Client: The target is an EthD family reductase from unclassified Halobacteriales.

Target sequence: MIKAVFHLDRKEGTDQSEFERYWQEDHAPIASEGVPGLLKYTISFPADVESAPFDGMAQLYFEDEAAAEEGLASEAMEEAVADVPNFADPDSVVDVVVEEHVQVDRT

Starting minibinder: SILPYLRPLMKLMYDAQNDPNPAVLEAVPQAIKAFFADVRRELAELRERGEDNPAGRDAVYARAFERVQQRLASQ

Predicted starting complex, target first:
Amino acid sequence: MIKAVFHLDRKEGTDQSEFERYWQEDHAPIASEGVPGLLKYTISFPADVESAPFDGMAQLYFEDEAAAEEGLASEAMEEAVADVPNFADPDSVVDVVVEEHVQVDRT
Amino acid sequence: SILPYLRPLMKLMYDAQNDPNPAVLEAVPQAIKAFFADVRRELAELRERGEDNPAGRDAVYARAFERVQQRLASQ
């Protein structure tokens, strides 16, 4: 399984609660409703934001590299990319595509 | 991969919101739209030719991004 992983910081002048609200309510639906091949989309926030190296993290799951490349080039991703500056600092964005190797799953 | 190009596009949108030239604010969303449209079209062409490989994809992304820079340089 392939994941696109992003972590980033909130936009200057916003508090953590508004950053979390906007991402979940206004931003995330763009990708969750429109990205083809997207199998799972999680948003994670640090338990202690003040000590964390980032304010939030996204993981977008795809079956393989081809599915990820197509999904990340989609119209929905185009819209999501344009929306990021409304709630996050683009200079803080760290992103990577990773191959996931599950060691255990008891869910 | 397309991923290294996403953050530069986000920065262009952010910087456009703070640019005193209203033509820049209008041009940047259109340039981003053109980037993705070019990428989708040219990836489909690569697949049709049987040339959908990492080097071919990287060339598509680089050309699409160069066109973004050219469009915005004329602003």

Consultant: All structures and outcomes here are computed, and none is measured.

Client: The first trial makes K11E and Q17N in the binder's first helix and F36K in its second. What do they replace?

Consultant: Lys11 forms a salt bridge with target Asp91, Gln17 hydrogen-bonds to target Asn86, and Phe36 rests against target Ala73, Met77, Glu78 and Val81. Predicted affinity decreases sharply, and no reliable complex emerges. Glu11 may repel Asp91, and Lys36 puts charge on a largely nonpolar patch.

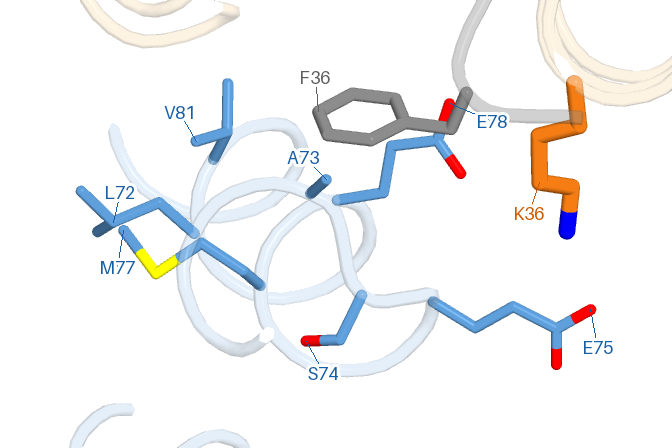
F36K near target Ala73, Met77, Glu78 and Val81, with the old side chain gray, the new orange and target residues blue. In every panel, a dashed line is a polar contact in that particular model; some don't hold up in repeat predictions, and the text doesn't count them.

Client: What about L3Y with R40K?

Consultant: Leu3, in helix one, touches target Phe6 and strand residues Asp95 to Val97. Arg40, in helix two, bonds to the target's Ala73 backbone and pairs with its Glu78. Predicted binding is greatly reduced, leaving the placement uncertain. Tyrosine may be too bulky, and lysine lacks arginine's broad hydrogen-bonding tip.

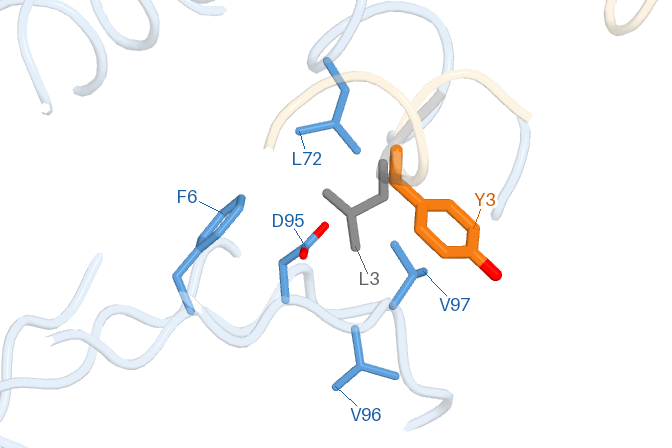
L3Y beside target Phe6, Leu72 and Asp95 to Val97.

Client: And Y14H with K33R?

Consultant: Tyr14 lies on target Pro85 and Pro90, and Lys33 against target Glu78. Predicted affinity increases, making this the current lead. His14 and Arg33 keep the same partners, so contacts don't explain the gain.

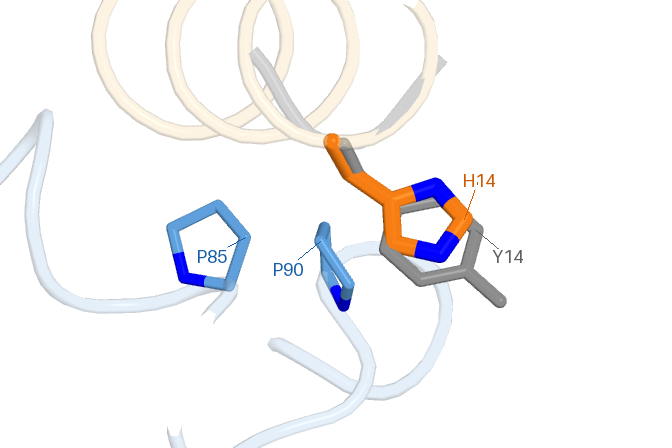
Y14H beside target Pro85 and Pro90.

Client: Next come M13I, Q17R and N18Q, all in helix one.

Consultant: Met13 touches target Ala82 and Pro85, Gln17 bonds to target Asn86, and Asn18 has no lasting partner. Predicted binding is essentially unchanged, so the lead stays. Ile13 adds target Val81 and Arg17 the target's Ala82 backbone, while binder Arg57 pairs with target Glu65. Contacts lost by binder Arg33 and Phe36 may offset this.

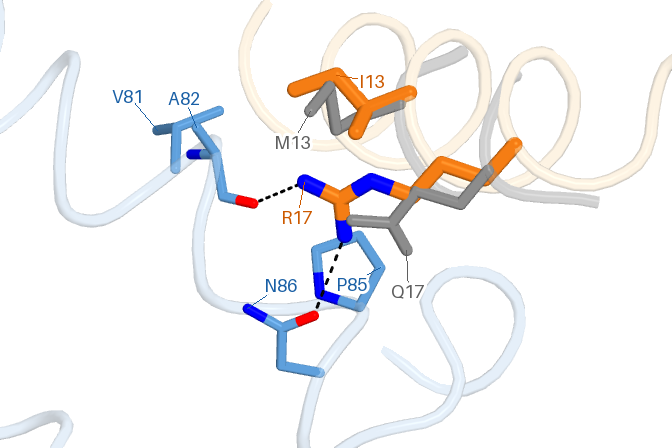
M13I and Q17R beside target Val81, Ala82, Pro85 and Asn86.

Client: How do M13F and F36P fare?

Consultant: Both old residues cover the target's helical face, Met13 around Ala82 and Phe36 around Met77. The modelled interaction gets far weaker, with no dependable arrangement. Proline probably disrupts helix two, though Phe13 could also crowd the interface.

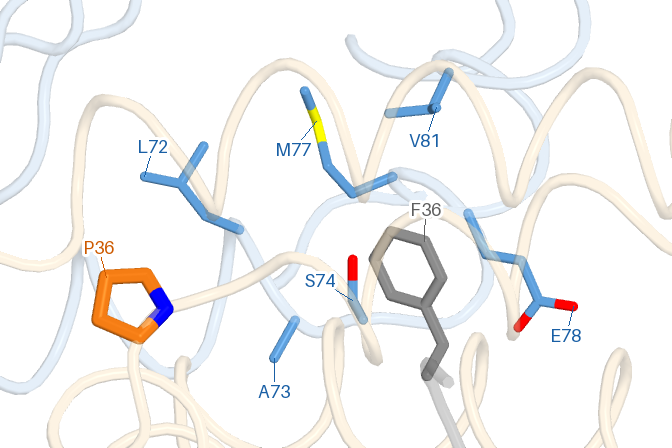
F36P laid onto the earlier design's pose, near target Ala73, Met77 and Val81.

Client: Suppose we make L6Y, R7T and F36Y.

Consultant: In helix one, Leu6 touches target Phe6 and Val81, and Arg7 bonds to the target's Val93 backbone. Phe36 covers the patch around target Met77. This combination is expected to hurt. Tyr6 gains target Leu72 and Met77, but Thr7, probably too short, loses its bond, and Tyr36 leaves Met77 and Val81.

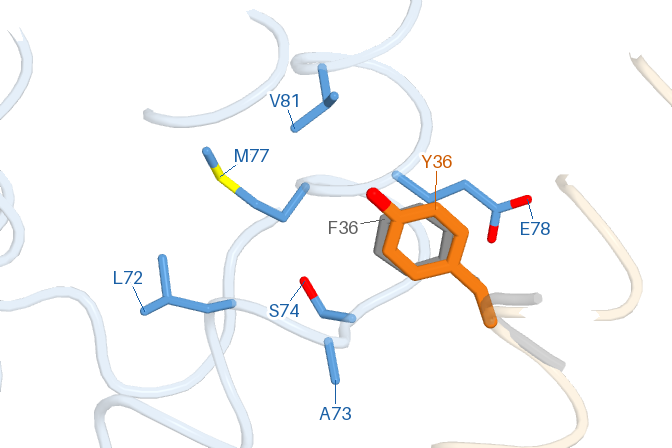
F36Y near target Ala73, Met77, Glu78 and Val81.

Client: What happens with K11H, M13I and R33E?

Consultant: Their predecessors meet target Asp91, Ala82 with Pro85, and Glu78, respectively. The variant is inferior by the score. Ile13 keeps its partners, but His11 trades the salt bridge for a hydrogen bond, and Glu33 only grazes Glu78. Losing positive charge beside these acids is a plausible cause.

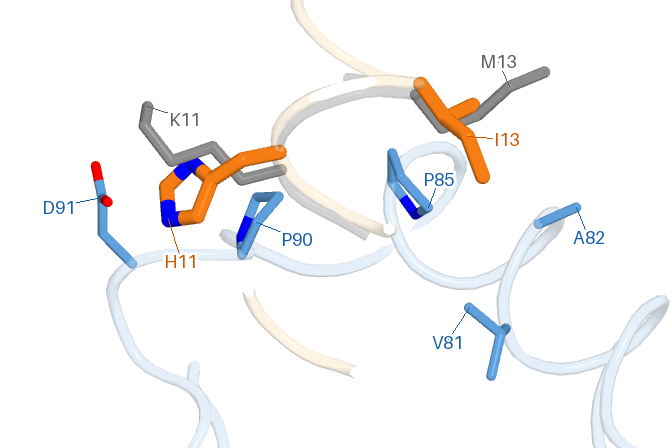
M13I and K11H near target Ala82, Pro85, Pro90 and Asp91.

Client: Now M13I and Q17R return, with D52N.

Consultant: Met13 still touches target Ala82 and Pro85, and Gln17 target Asn86, while Asp52 sits in a loop without a steady partner. Predicted binding is improved, and this becomes the current lead. Arg17 bonds to both Asn86 and the Ala82 backbone, and binder Arg47 and Arg57 pair with target Glu70 and Glu65. Since the same pair made no difference alongside N18Q, removing a negative charge near the target's glutamates may matter.

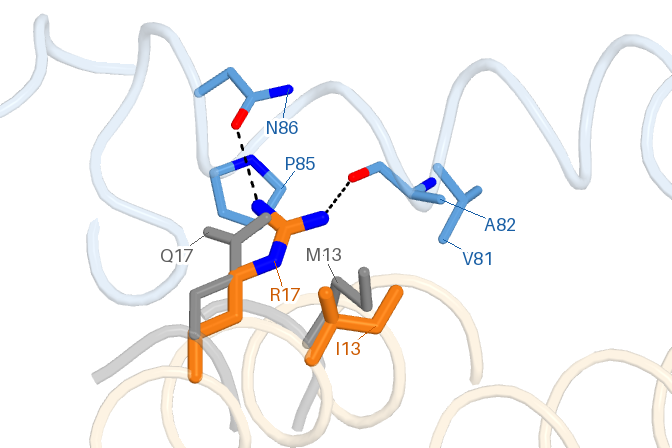
M13I and Q17R with target Val81, Ala82, Pro85 and Asn86.

Client: What about L6F with P54A?

Consultant: Leu6 contacts target Phe6 and Val81, and Pro54, in helix three, brushes target Glu65. The two designs are about level by the score, so neither change is kept. The new ring also reaches target Leu72 and Met77, but binder His14 loses target Pro85.

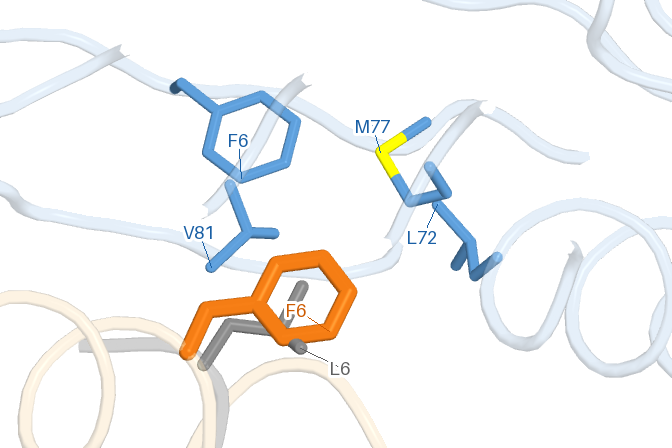
L6F among target Phe6, Leu72, Met77 and Val81.

Client: And L6F with Y61A and Q70E?

Consultant: Leu6 has the same neighbors. In helix three, Tyr61 hydrogen-bonds to target Glu69, and Gln70 has no stable contact. The modelled interaction gets stronger, and the current lead takes all three changes. Binder Phe6 again reaches target Leu72 and Met77. Ala61 gives up Glu69, but binder Ile2 and Leu43 now lean on it, perhaps because the smaller residue allows a closer fit. No change earns sole credit.

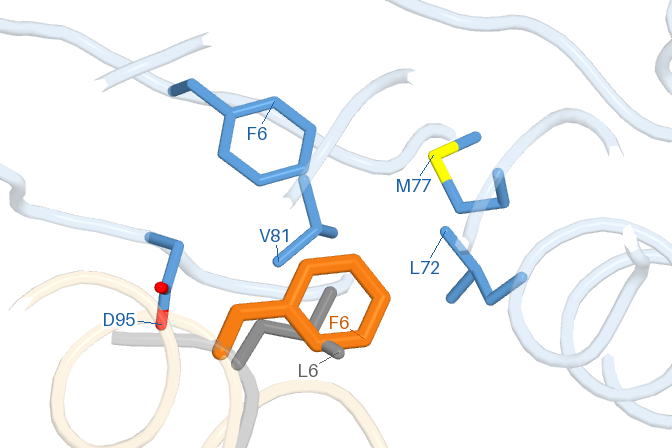
L6F with target Phe6, Leu72, Met77, Val81 and Asp95.

Client: What do R33F and R40M do?

Consultant: Arg33 now only skims target Glu78, whereas Arg40 pairs with it and bonds to the target's Ala73 backbone. Predicted affinity decreases steeply, and the binder has no convincing placement. Methionine can reproduce neither of Arg40's polar interactions, which is the likelier explanation.

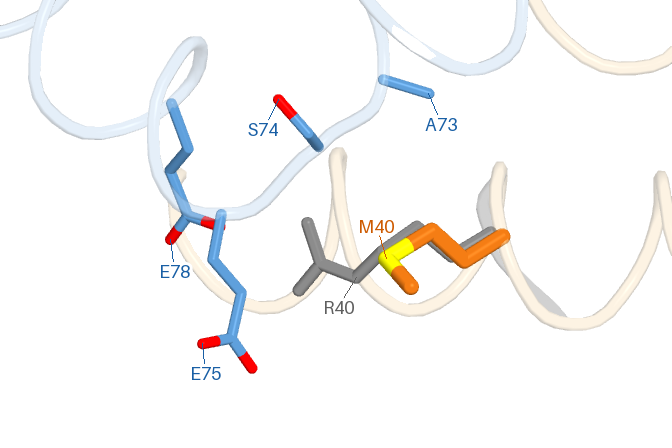
R40M laid onto the earlier design's pose, near target Ala73, Ser74, Glu75 and Glu78.

Client: How about F6L and R17L?

Consultant: Binder Phe6 nestles among target Phe6, Leu72, Met77 and Val81, and Arg17 bonds to target Ala82 and Asn86. Predicted binding is reduced. Leu6 touches only target Phe6 and Asp95, Leu17 merely rests on target Pro85, and the binder's N-terminus releases target Glu69. Poorer packing and lost hydrogen bonds may both contribute.

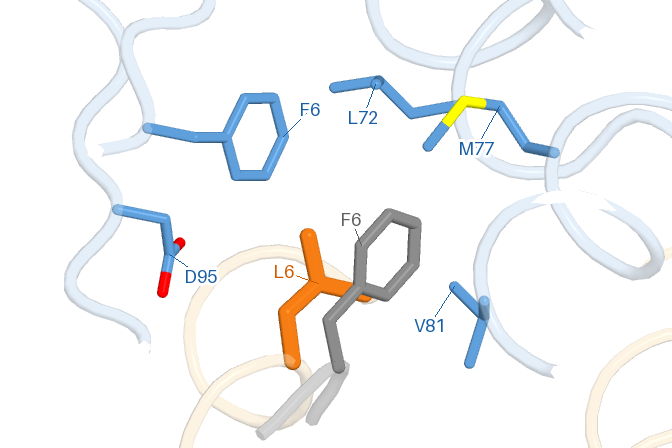
F6L among target Phe6, Leu72, Met77, Val81 and Asp95.

Client: Consider L3N, H14R and F36K.

Consultant: Leu3 covers the target's Phe6, Leu72 and strand, His14 its Pro85 and Pro90, and Phe36 its Ala73, Glu78 and Val81. The variant is far inferior by the score and yields no trustworthy complex. Putting polar groups on these largely nonpolar surfaces is probably costly.

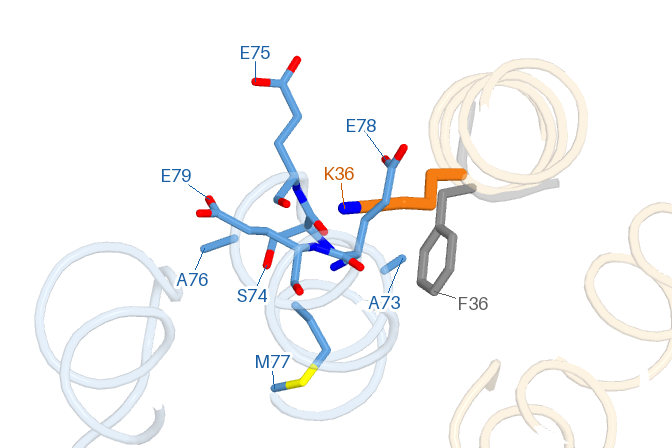
F36K laid onto the earlier design's pose, near target Ala73, Met77 and Glu78.

Client: And L9F, F36I and R47L?

Consultant: Leu9, in helix one, grazes target Val81, and Arg47, in helix two, grazes target Glu70. Phe36 sits as before. These changes are expected to hurt badly, and the binding geometry is unresolved. Isoleucine is nonpolar too, so the ring's shape may matter, though the other changes could share the blame.

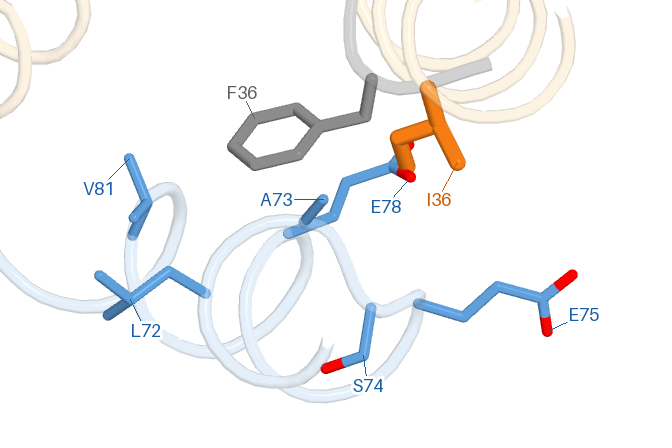
F36I laid onto the earlier design's pose, near target Ala73, Glu78 and Val81.

Client: What of R49S, P54A and E66Q?

Consultant: Arg49 in helix two and Glu66 in helix three have no regular partners, and Pro54 brushes target Glu65. Predicted binding is about unchanged, and the lead stands. No replacement holds a contact, suggesting these positions are peripheral.

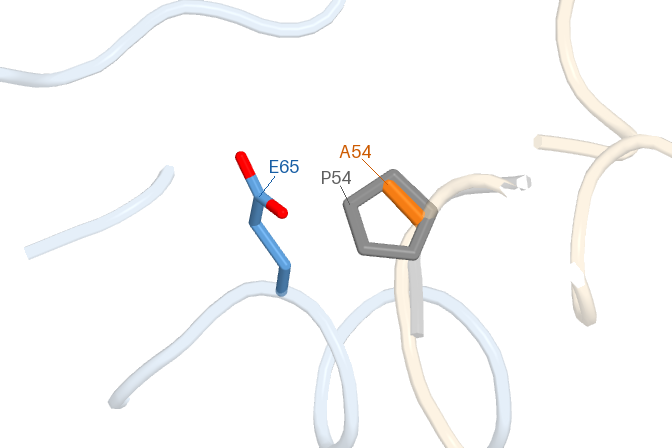
P54A near target Glu65.

Client: Next are M10F, R40L and R47P.

Consultant: Met10, in helix one, lies on target Val81, Val84 and Pro90. Arg40 grips target Ala73 and Glu78, and Arg47 skims target Glu70. The modelled interaction gets much weaker. Phe10 adds target Val93, but Leu40 retains only nonpolar contact with Ala73, and binder Leu3 loses much of its packing. Arg40's missing bonds probably matter, and Pro47 may distort its helix.

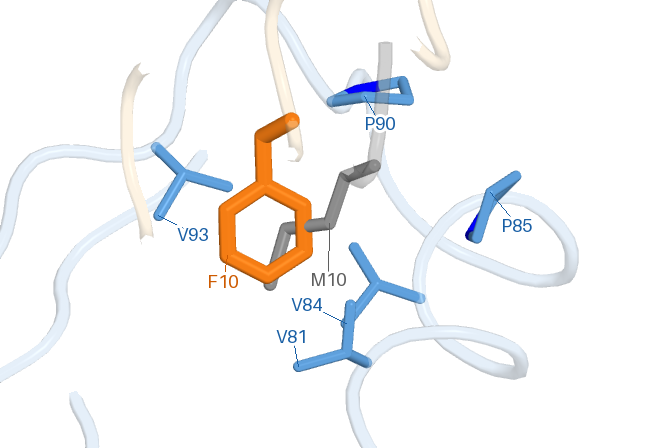
M10F among target Val81, Val84, Pro85, Pro90 and Val93.

Client: And A34G with P54A?

Consultant: Ala34, in helix two, has no steady partner, and Pro54 just reaches target Glu65. Predicted affinity stays about the same, so neither is adopted. Gly34 makes no lasting contact and Ala54 scarcely meets Glu65, so little seems to be at stake.

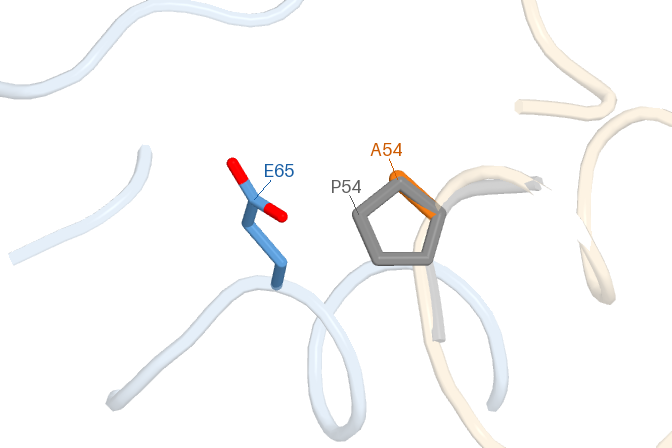
P54A beside target Glu65.

Client: Which design comes out best?

Consultant: The lead from the tenth trial, carrying L6F, M13I, Y14H, Q17R, K33R, D52N, Y61A and Q70E. It is far superior to the start by the score, with a confidently predicted interface.

Final sequence: SILPYFRPLMKLIHDARNDPNPAVLEAVPQAIRAFFADVRRELAELRERGENNPAGRDAVAARAFERVQERLASQ

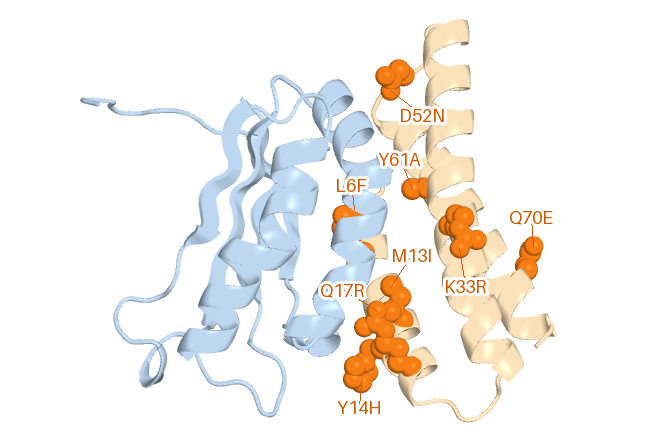
The final complex, with the target pale blue, the binder pale orange and side chains that differ from the start as orange spheres.

Client: So what does this target want?

Consultant: The predictions favor a nonpolar core of binder Leu3, Phe6, Met10, Ile13 and Phe36, covering the target's strand and helical face, with His14 against its prolines. Around that, they favor long, positive side chains: Arg7 for the target's Val93 backbone, Lys11 for its Asp91, Arg17 for its Ala82 and Asn86, Arg40 for its Ala73 and Glu78, and Arg57 for its Glu65. The binder's N-terminus holds target Glu69, while binder positions 34, 49, 54 and 66 look tolerant.

They disfavor acids facing target acids, charge in the core and new prolines in helix two. Every variant replacing Leu3, Phe36 or Arg40 loses predicted affinity, so these look best preserved, although each was changed only alongside other residues.